Side chains at the interface of a nanobody and PqqA binding protein

The starting design is a nanobody of 118 residues that sits against a largely helical face of its target, the PqqA binding protein from Gammaproteobacteria.

Target sequence: MINQSVPPSLNAMFRLQWEQAQDCYVLLFPEGMVKLNGSAGEIMQLVDGINKVSDIINMLNKKFPDAGDLTDDVHEFLIAAYDKKWLYYE

Starting nanobody: QWQLVESGGGLVQAGGSLRLSCTASGFVSRIAEMGWYRQTAGNEREWVAFITYTGISNYADSVKGRFTISRDNAKNTVYLQMNSLKPEDTAVYYCAASLSVLSADYHWGQGTPVTVSS

Structure prediction before any mutation:
């Protein structure tokens, strides 16, 4: 699921954290952690319950001006993360 | 099944440059992310850089400004241009690729050694 009108939020059972020993962002939860790939880390840092999907895309386009259209990357991530219950729209 | 084949490693003097390449061969769908890790003896693999299909990229702090990652989606190939090389860059460099848009579940190449002499 993706909702263009409501800012996505990280599910409260997860904490996004930079892991120095792993050189990546991880999602921490009570029973363990998930290592995020590079793009997942970049996108998830912008998921704060304030940025709408369009805001996230615009911020990434500013950070990566030589990249192509990032809409599909961001949509694909958000749909997959929502299906994993990492994030929600409310 | 598909595999990653690296090339371009070798011996170079400090201050020099190398360009690594890595091609995904065999039957493979769209590769969401490609990247480079490196490893010295007795240590875990250290992340160097990643690049996504559409061009999101980032670098470890130790290589920013000196290394450039790029990819050719038509060839399923990722490149690492390494400039201003230092002896500390000496390592085996591994290509990594993921079909996942979420997790660091990588396929790995066999590695290509890079030695930077002082």
């Amino acid at each position: 699921m993706i909702n263009q009108s409501v800012p996505p939020s990280l599910n409260a059972m997860f904490r996004l954290q930079w892991e120095q020993a792993q050189d990546c962002y991880v999602l921490l939860f009570p029973e363990g952690m998930v290592k995020l790939n590079g793009s997942a880390g970049e996108i998830m840092q912008l998921v704060d319950g304030i940025n709408k999907v369009s805001d996230i895309i615009n911020m990434l386009n500013k950070k990566f001006p030589d990249a192509g259209d990032l809409t599909d990357d961001v949509h694909e991530f958000l749909i997959a993360a929502y299906d994993k219950k990492w994030l929600y729209y409310e | 099944q598909w595999q990653l084949v690296e090339s371009g490693g070798g011996l170079v003097q400090a201050g020099g440059s190398l360009r690594l390449s890595c091609t995904a061969s065999g039957f493979v769908s769209r590769i969401a992310e490609m990247g480079w890790y490196r490893q010295t003896a007795g240590n875990e693999r250290e992340w160097v850089a990643f690049i996504t299909y559409t061009g999101i990229s980032n670098y470890a702090d130790s290589v920013k400004g000196r290394f450039t990652i790029s990819r050719d989606n038509a060839k399923n190939t990722v490149y690492l241009q390494m400039n201003s090389l230092k002896p500390e860059d000496t390592a085996v460099y591994y290509c990594a690729a993921s079909l996942s848009v979420l997790s660091a579940d990588y396929h790995w190449g066999q590695g290509t050694p890079v030695t930077v002499s002082s």

Numbering is sequential along each chain. The nanobody's CDR1 loop reaches target N37 to S39, D73 and E76. CDR2 lies against target E42, F64, L70 and D73, while CDR3 runs beside target K35 to N37 and meets the helix bearing F77. All structures and effects described here come from computer prediction, and none is confirmed by experiment.

Binder R30 forms salt bridges with target D73 and E76, and binder I56 rests against target E42, F64 and L70. What happens with R30H and I56Y together? The calculation strongly disfavors this candidate and cannot place it reliably, so the starting design remains the parent sequence. Lost positive charge or a crowded aromatic ring could each be responsible.

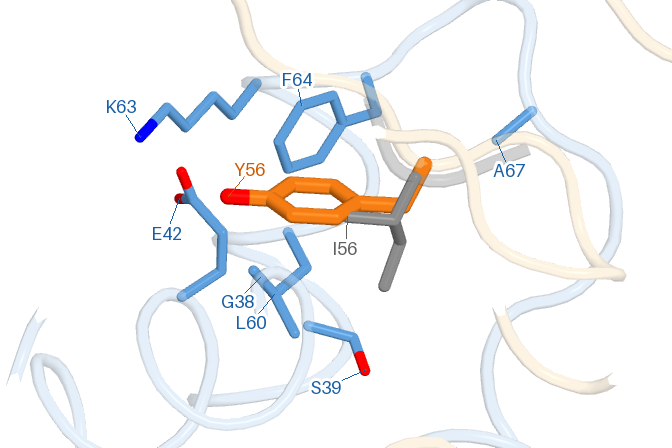
I56Y laid onto the parent's pose near target E42, L60 and F64, with the old side chain gray, the new one orange and target residues blue. Dashes in these pictures mark polar contacts in a single prediction; the discussion ignores those that don't recur across predictions.

Binder S103 only grazes target V34 to N37. Does S103N make a difference? The predicted effect is neutral, and serine stays. Asparagine skims the same residues, apparently finding no partner for its amide.

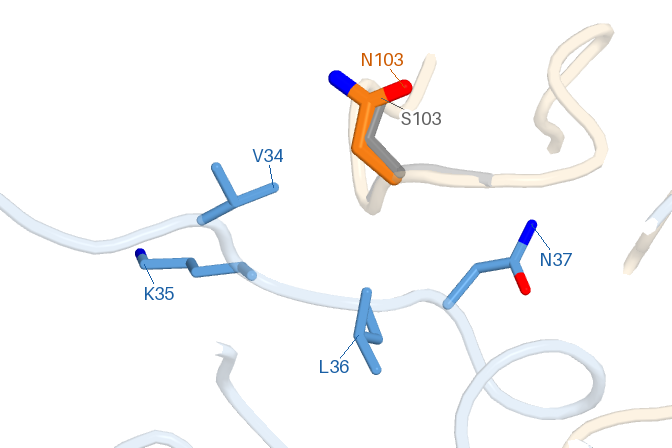
S103N beside target V34, K35, L36 and N37.

Binder F50 covers target G38 and S39, while binder A104 lies against target K35 and shares a backbone hydrogen bond with it. How does F50D with A104V fare? The modelled interaction gets much weaker, with no dependable pose, and both are dropped. Burying a charge may be costly, or the branched valine may not fit; the pair leaves this open.

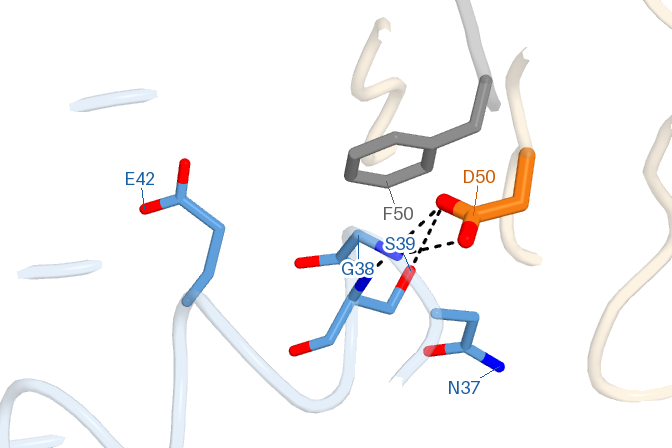
F50D near target G38, S39 and E42.

What about A104E alone, at that same contact with target K35? The predicted effect is strongly negative, and alanine is retained. Glutamate beside lysine might suggest a salt bridge, but no trustworthy pose emerges. Perhaps the close backbone pairing leaves room only for a small side chain.

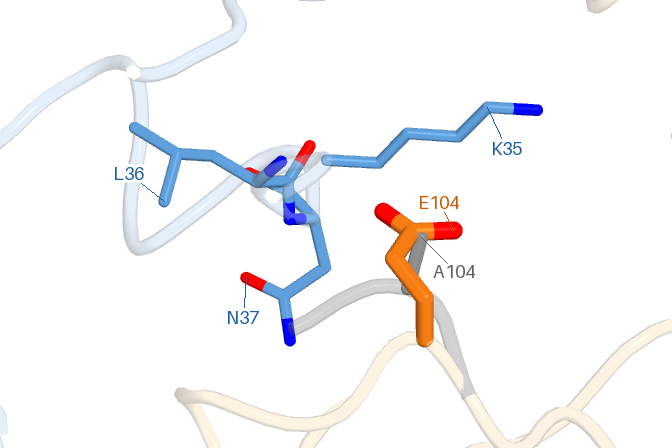
A104E beside target K35, L36 and N37.

Binder S98 has no consistent contact with the target. Can S98T matter? The calculation favors it, and it enters the parent sequence. Threonine brushes target N37, while binder F50 loses contact with target S39. These small shifts do not explain the gain, though a branched side chain might steady CDR3.

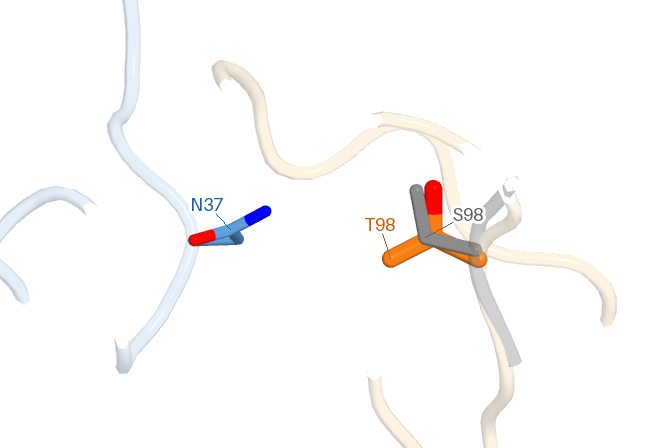
S98T near target N37.

Back at binder S103, lightly touching target V34 to N37, what does S103T do? The modelled interaction gets stronger, and this substitution is also carried forward. Threonine keeps the light contacts and just reaches target W86. Since asparagine brings no gain, the compact, branched shape may be what helps.

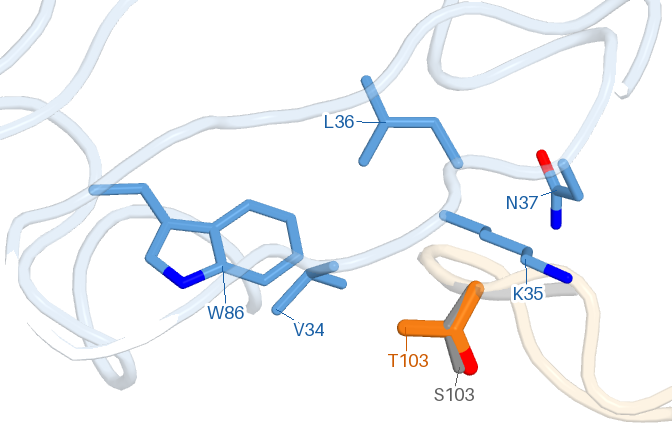
S103T with target V34 to N37 and W86.

Binder L102 nestles among target F77, A80, A81, K84 and W86, its backbone bonded to that of target N37. What follows from L102A combined with T103S, which restores the serine next door? The predicted effect is large and negative, so the parent sequence stands. Alanine keeps the backbone bond and the aromatic neighbors but loses target A80, A81 and K84, and serine grazes only target K35 and N37. An underfilled pocket probably adds to the cost of giving up threonine.

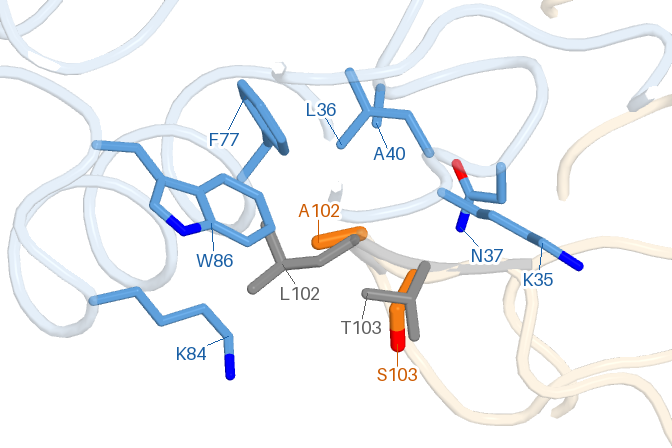
L102A and T103S among target K35, N37, F77, K84 and W86.

How does that pocket respond to a larger residue, with L102Y? This candidate is strongly disfavored by the calculation, and leucine stays. Tyrosine keeps the backbone bond and adds a hydrogen bond to target K84, but contact with target A81 goes, as does the salt bridge from binder R30 to target E76. The rigid ring likely fits less well and shifts the nanobody.

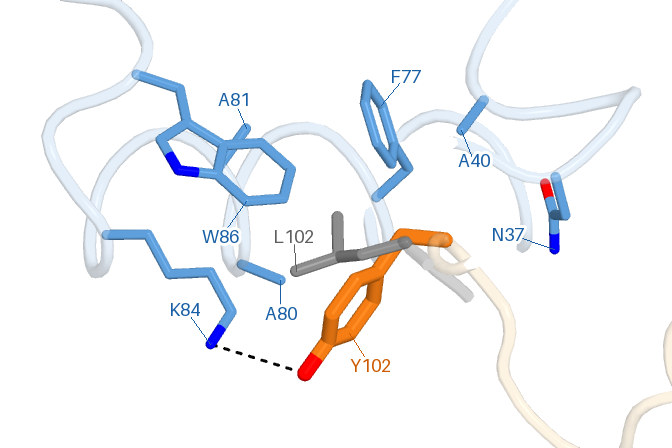
L102Y among target F77, A80, A81, K84 and W86.

Binder E33 leans on target N37 and hydrogen bonds to the backbone of target G38 and S39. What is the effect of E33T? The modelled interaction becomes far weaker, and the candidate, which has no reliable pose, is set aside. Those backbone groups begin a helix, where exposed NH groups welcome a carboxylate. Threonine lacks the charge and is probably too short to reach them.

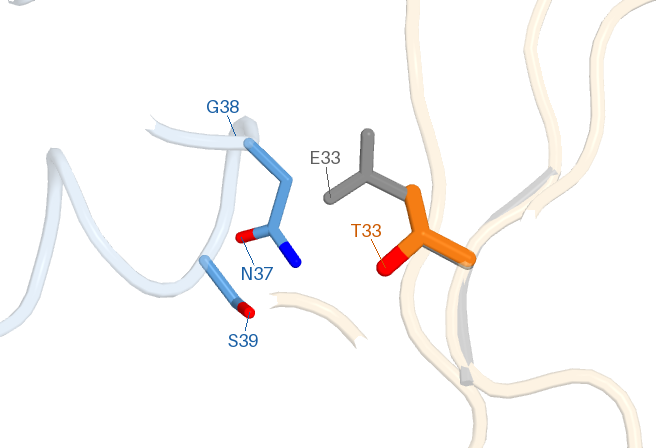
E33T laid onto the parent's pose beside target N37, G38 and S39.

In the current parent sequence, binder F50 rests on target G38 alone. Does F50Y change the picture? The calculation is essentially indifferent, so phenylalanine remains. Tyrosine keeps the contact and hydrogen bonds to the backbone of target G38, which may only repay the cost of taking its hydroxyl out of water.

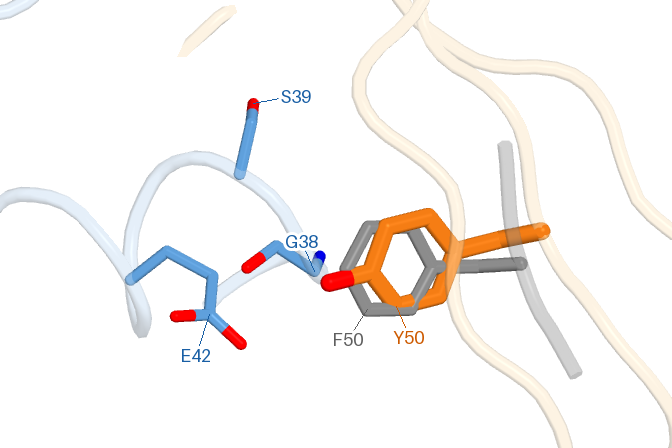
F50Y near target G38, S39 and E42.

Binder I56 now contacts target F64 and L70. How does I56M compare? The predicted effect is positive, and methionine joins the parent sequence. It holds both contacts and also reaches target S39 and E42. Nearby, binder E33 gains contact with target G38 and a hydrogen bond to S39, while binder T52 trades its contact with target S39 for a hydrogen bond to D73. A longer, flexible chain seems to let this region settle more closely.

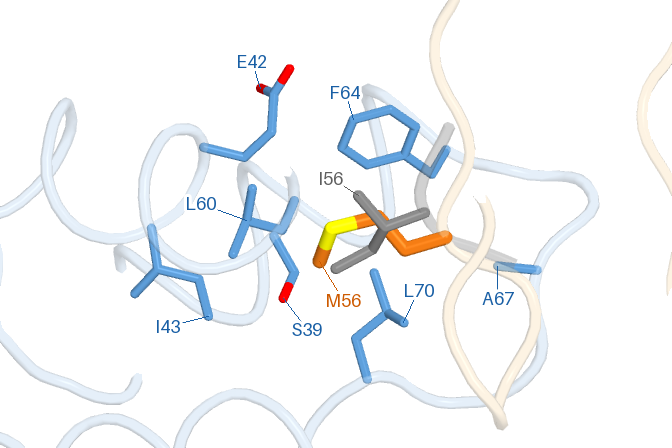
I56M among target S39, E42, F64 and L70.

With binder M56 in that site and binder S100 bonding through its backbone to target N37, what comes of M56L plus S100T? The modelled interaction gets weaker, and neither is kept. Threonine preserves the bond, but leucine misses target E42, and binder T54 loses its backbone bond to target G68. New contacts from binder W47 to target D23 and binder N58 to target F64 evidently do not compensate. Leucine's shorter reach is a plausible cause, although S100T may contribute.

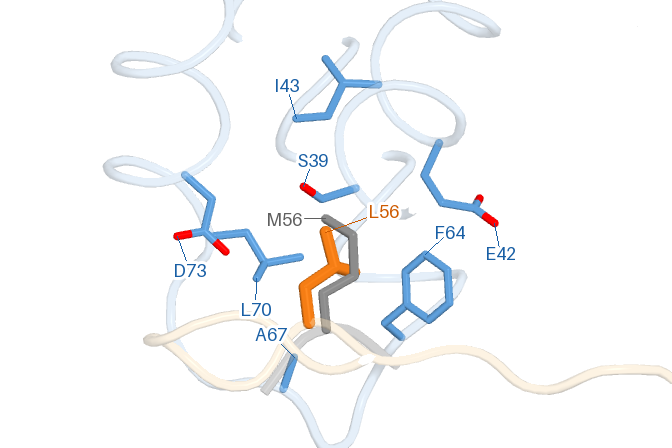
M56L among target S39, E42, F64 and L70.

Binder T52 and T54 both hydrogen bond to target D73; T54 also presses against it and pairs with the backbone of target G68. What if they are trimmed by T52S and T54G? The calculation favors the pair, and both are carried forward. Serine keeps its bond, glycine uses its backbone to engage target G68 and D73, and binder M56 now reaches target L60. Smaller residues may let CDR2 sit closer, though neither substitution can be credited alone.

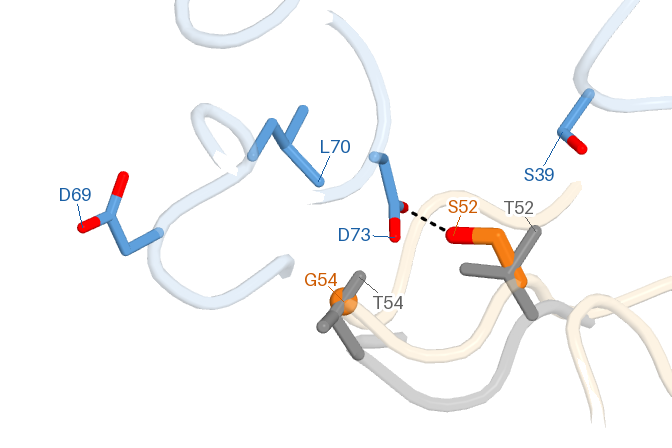
T52S and T54G near target S39, D69, L70 and D73.

Binder V101 lies against target E76 and F77. Where does V101E lead? The modelled interaction is about unchanged, and valine stays. Glutamate sits by the like charge of target E76 and loses F77, and binder R30 loses its salt bridge to E76. The contacts do not explain why this is tolerated.

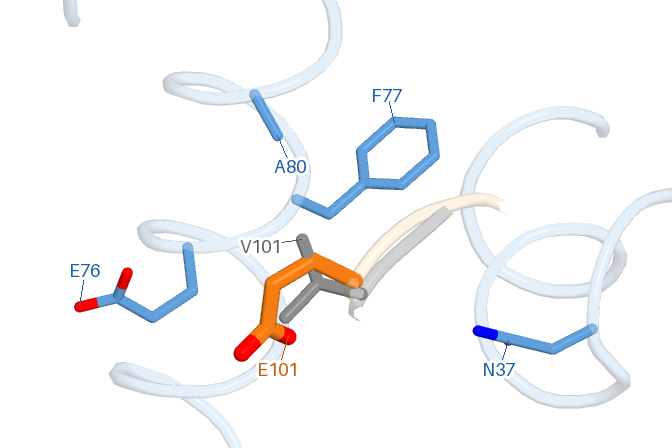
V101E beside target E76, F77 and A80.

Binder S52 hydrogen bonds to the acidic target D73. How does S52K play out? The predicted effect is strongly negative, with no credible pose, so serine is retained. Despite its complementary charge, lysine is probably too long for a space that accepts serine or threonine.

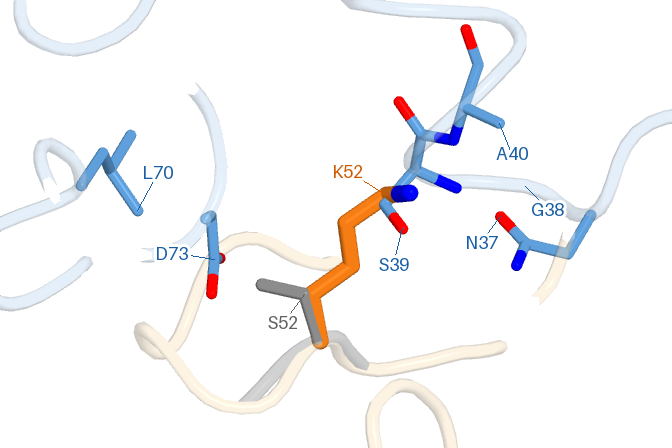
S52K laid onto the parent's pose near target S39, L70 and D73.

Binder F50 once again covers target G38 and S39. What does F50L do here? The predicted effect is negligible, and the parent sequence is unchanged. Leucine only skims target G38. Binder E33 and N58 lose hydrogen bonds to target S39 and E42 respectively, while N58 comes to rest on E42 and binder M56 exchanges target E42 for D73. These shifts may balance out.

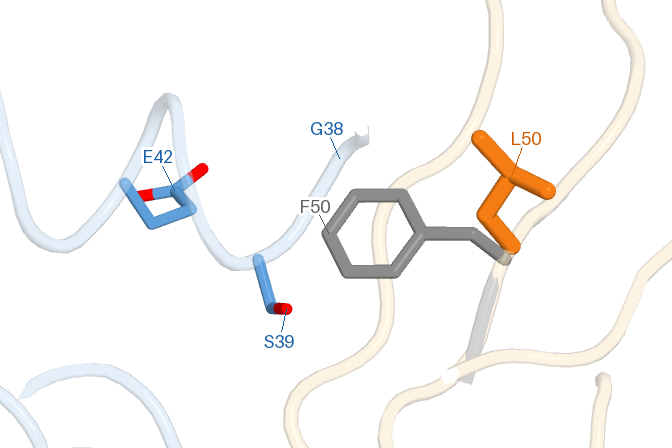
F50L near target G38, S39 and E42.

The best candidate overall carries T52S, T54G, I56M, S98T and S103T. The calculation strongly favors it over the starting design and predicts its interface with confidence.

Its sequence: QWQLVESGGGLVQAGGSLRLSCTASGFVSRIAEMGWYRQTAGNEREWVAFISYGGMSNYADSVKGRFTISRDNAKNTVYLQMNSLKPEDTAVYYCAATLSVLTADYHWGQGTPVTVSS

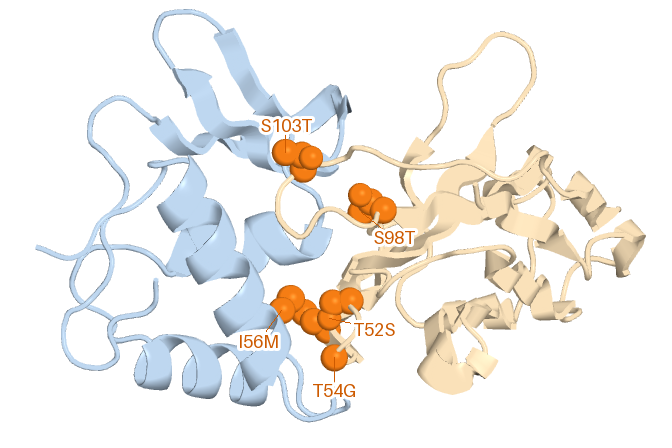
The whole final complex, with the target pale blue, the binder pale orange and side chains that differ from the start as orange spheres.

For this target, the predictions favor a binder with glutamate at 33 to meet the helix start at target G38 and S39, leucine at 102 in the pocket by target F77 and W86, and flexible methionine at 56 against target L60, F64 and L70. They prefer serine at 52 together with glycine at 54 beside target D73, threonine at 98 and 103, and alanine at 104 pairing with the backbone of target K35. Binder R30 supplies a salt bridge to target E76, though its separate worth is untested, and binder positions 50 and 101 tolerate some variation.

The predictions argue against threonine at 33, tyrosine at 102, and long charged residues at 52 or 104, even beside an opposite charge. Aspartate at 50, alanine at 102, and tyrosine or leucine at 56 also warrant caution, although each appears only alongside another substitution.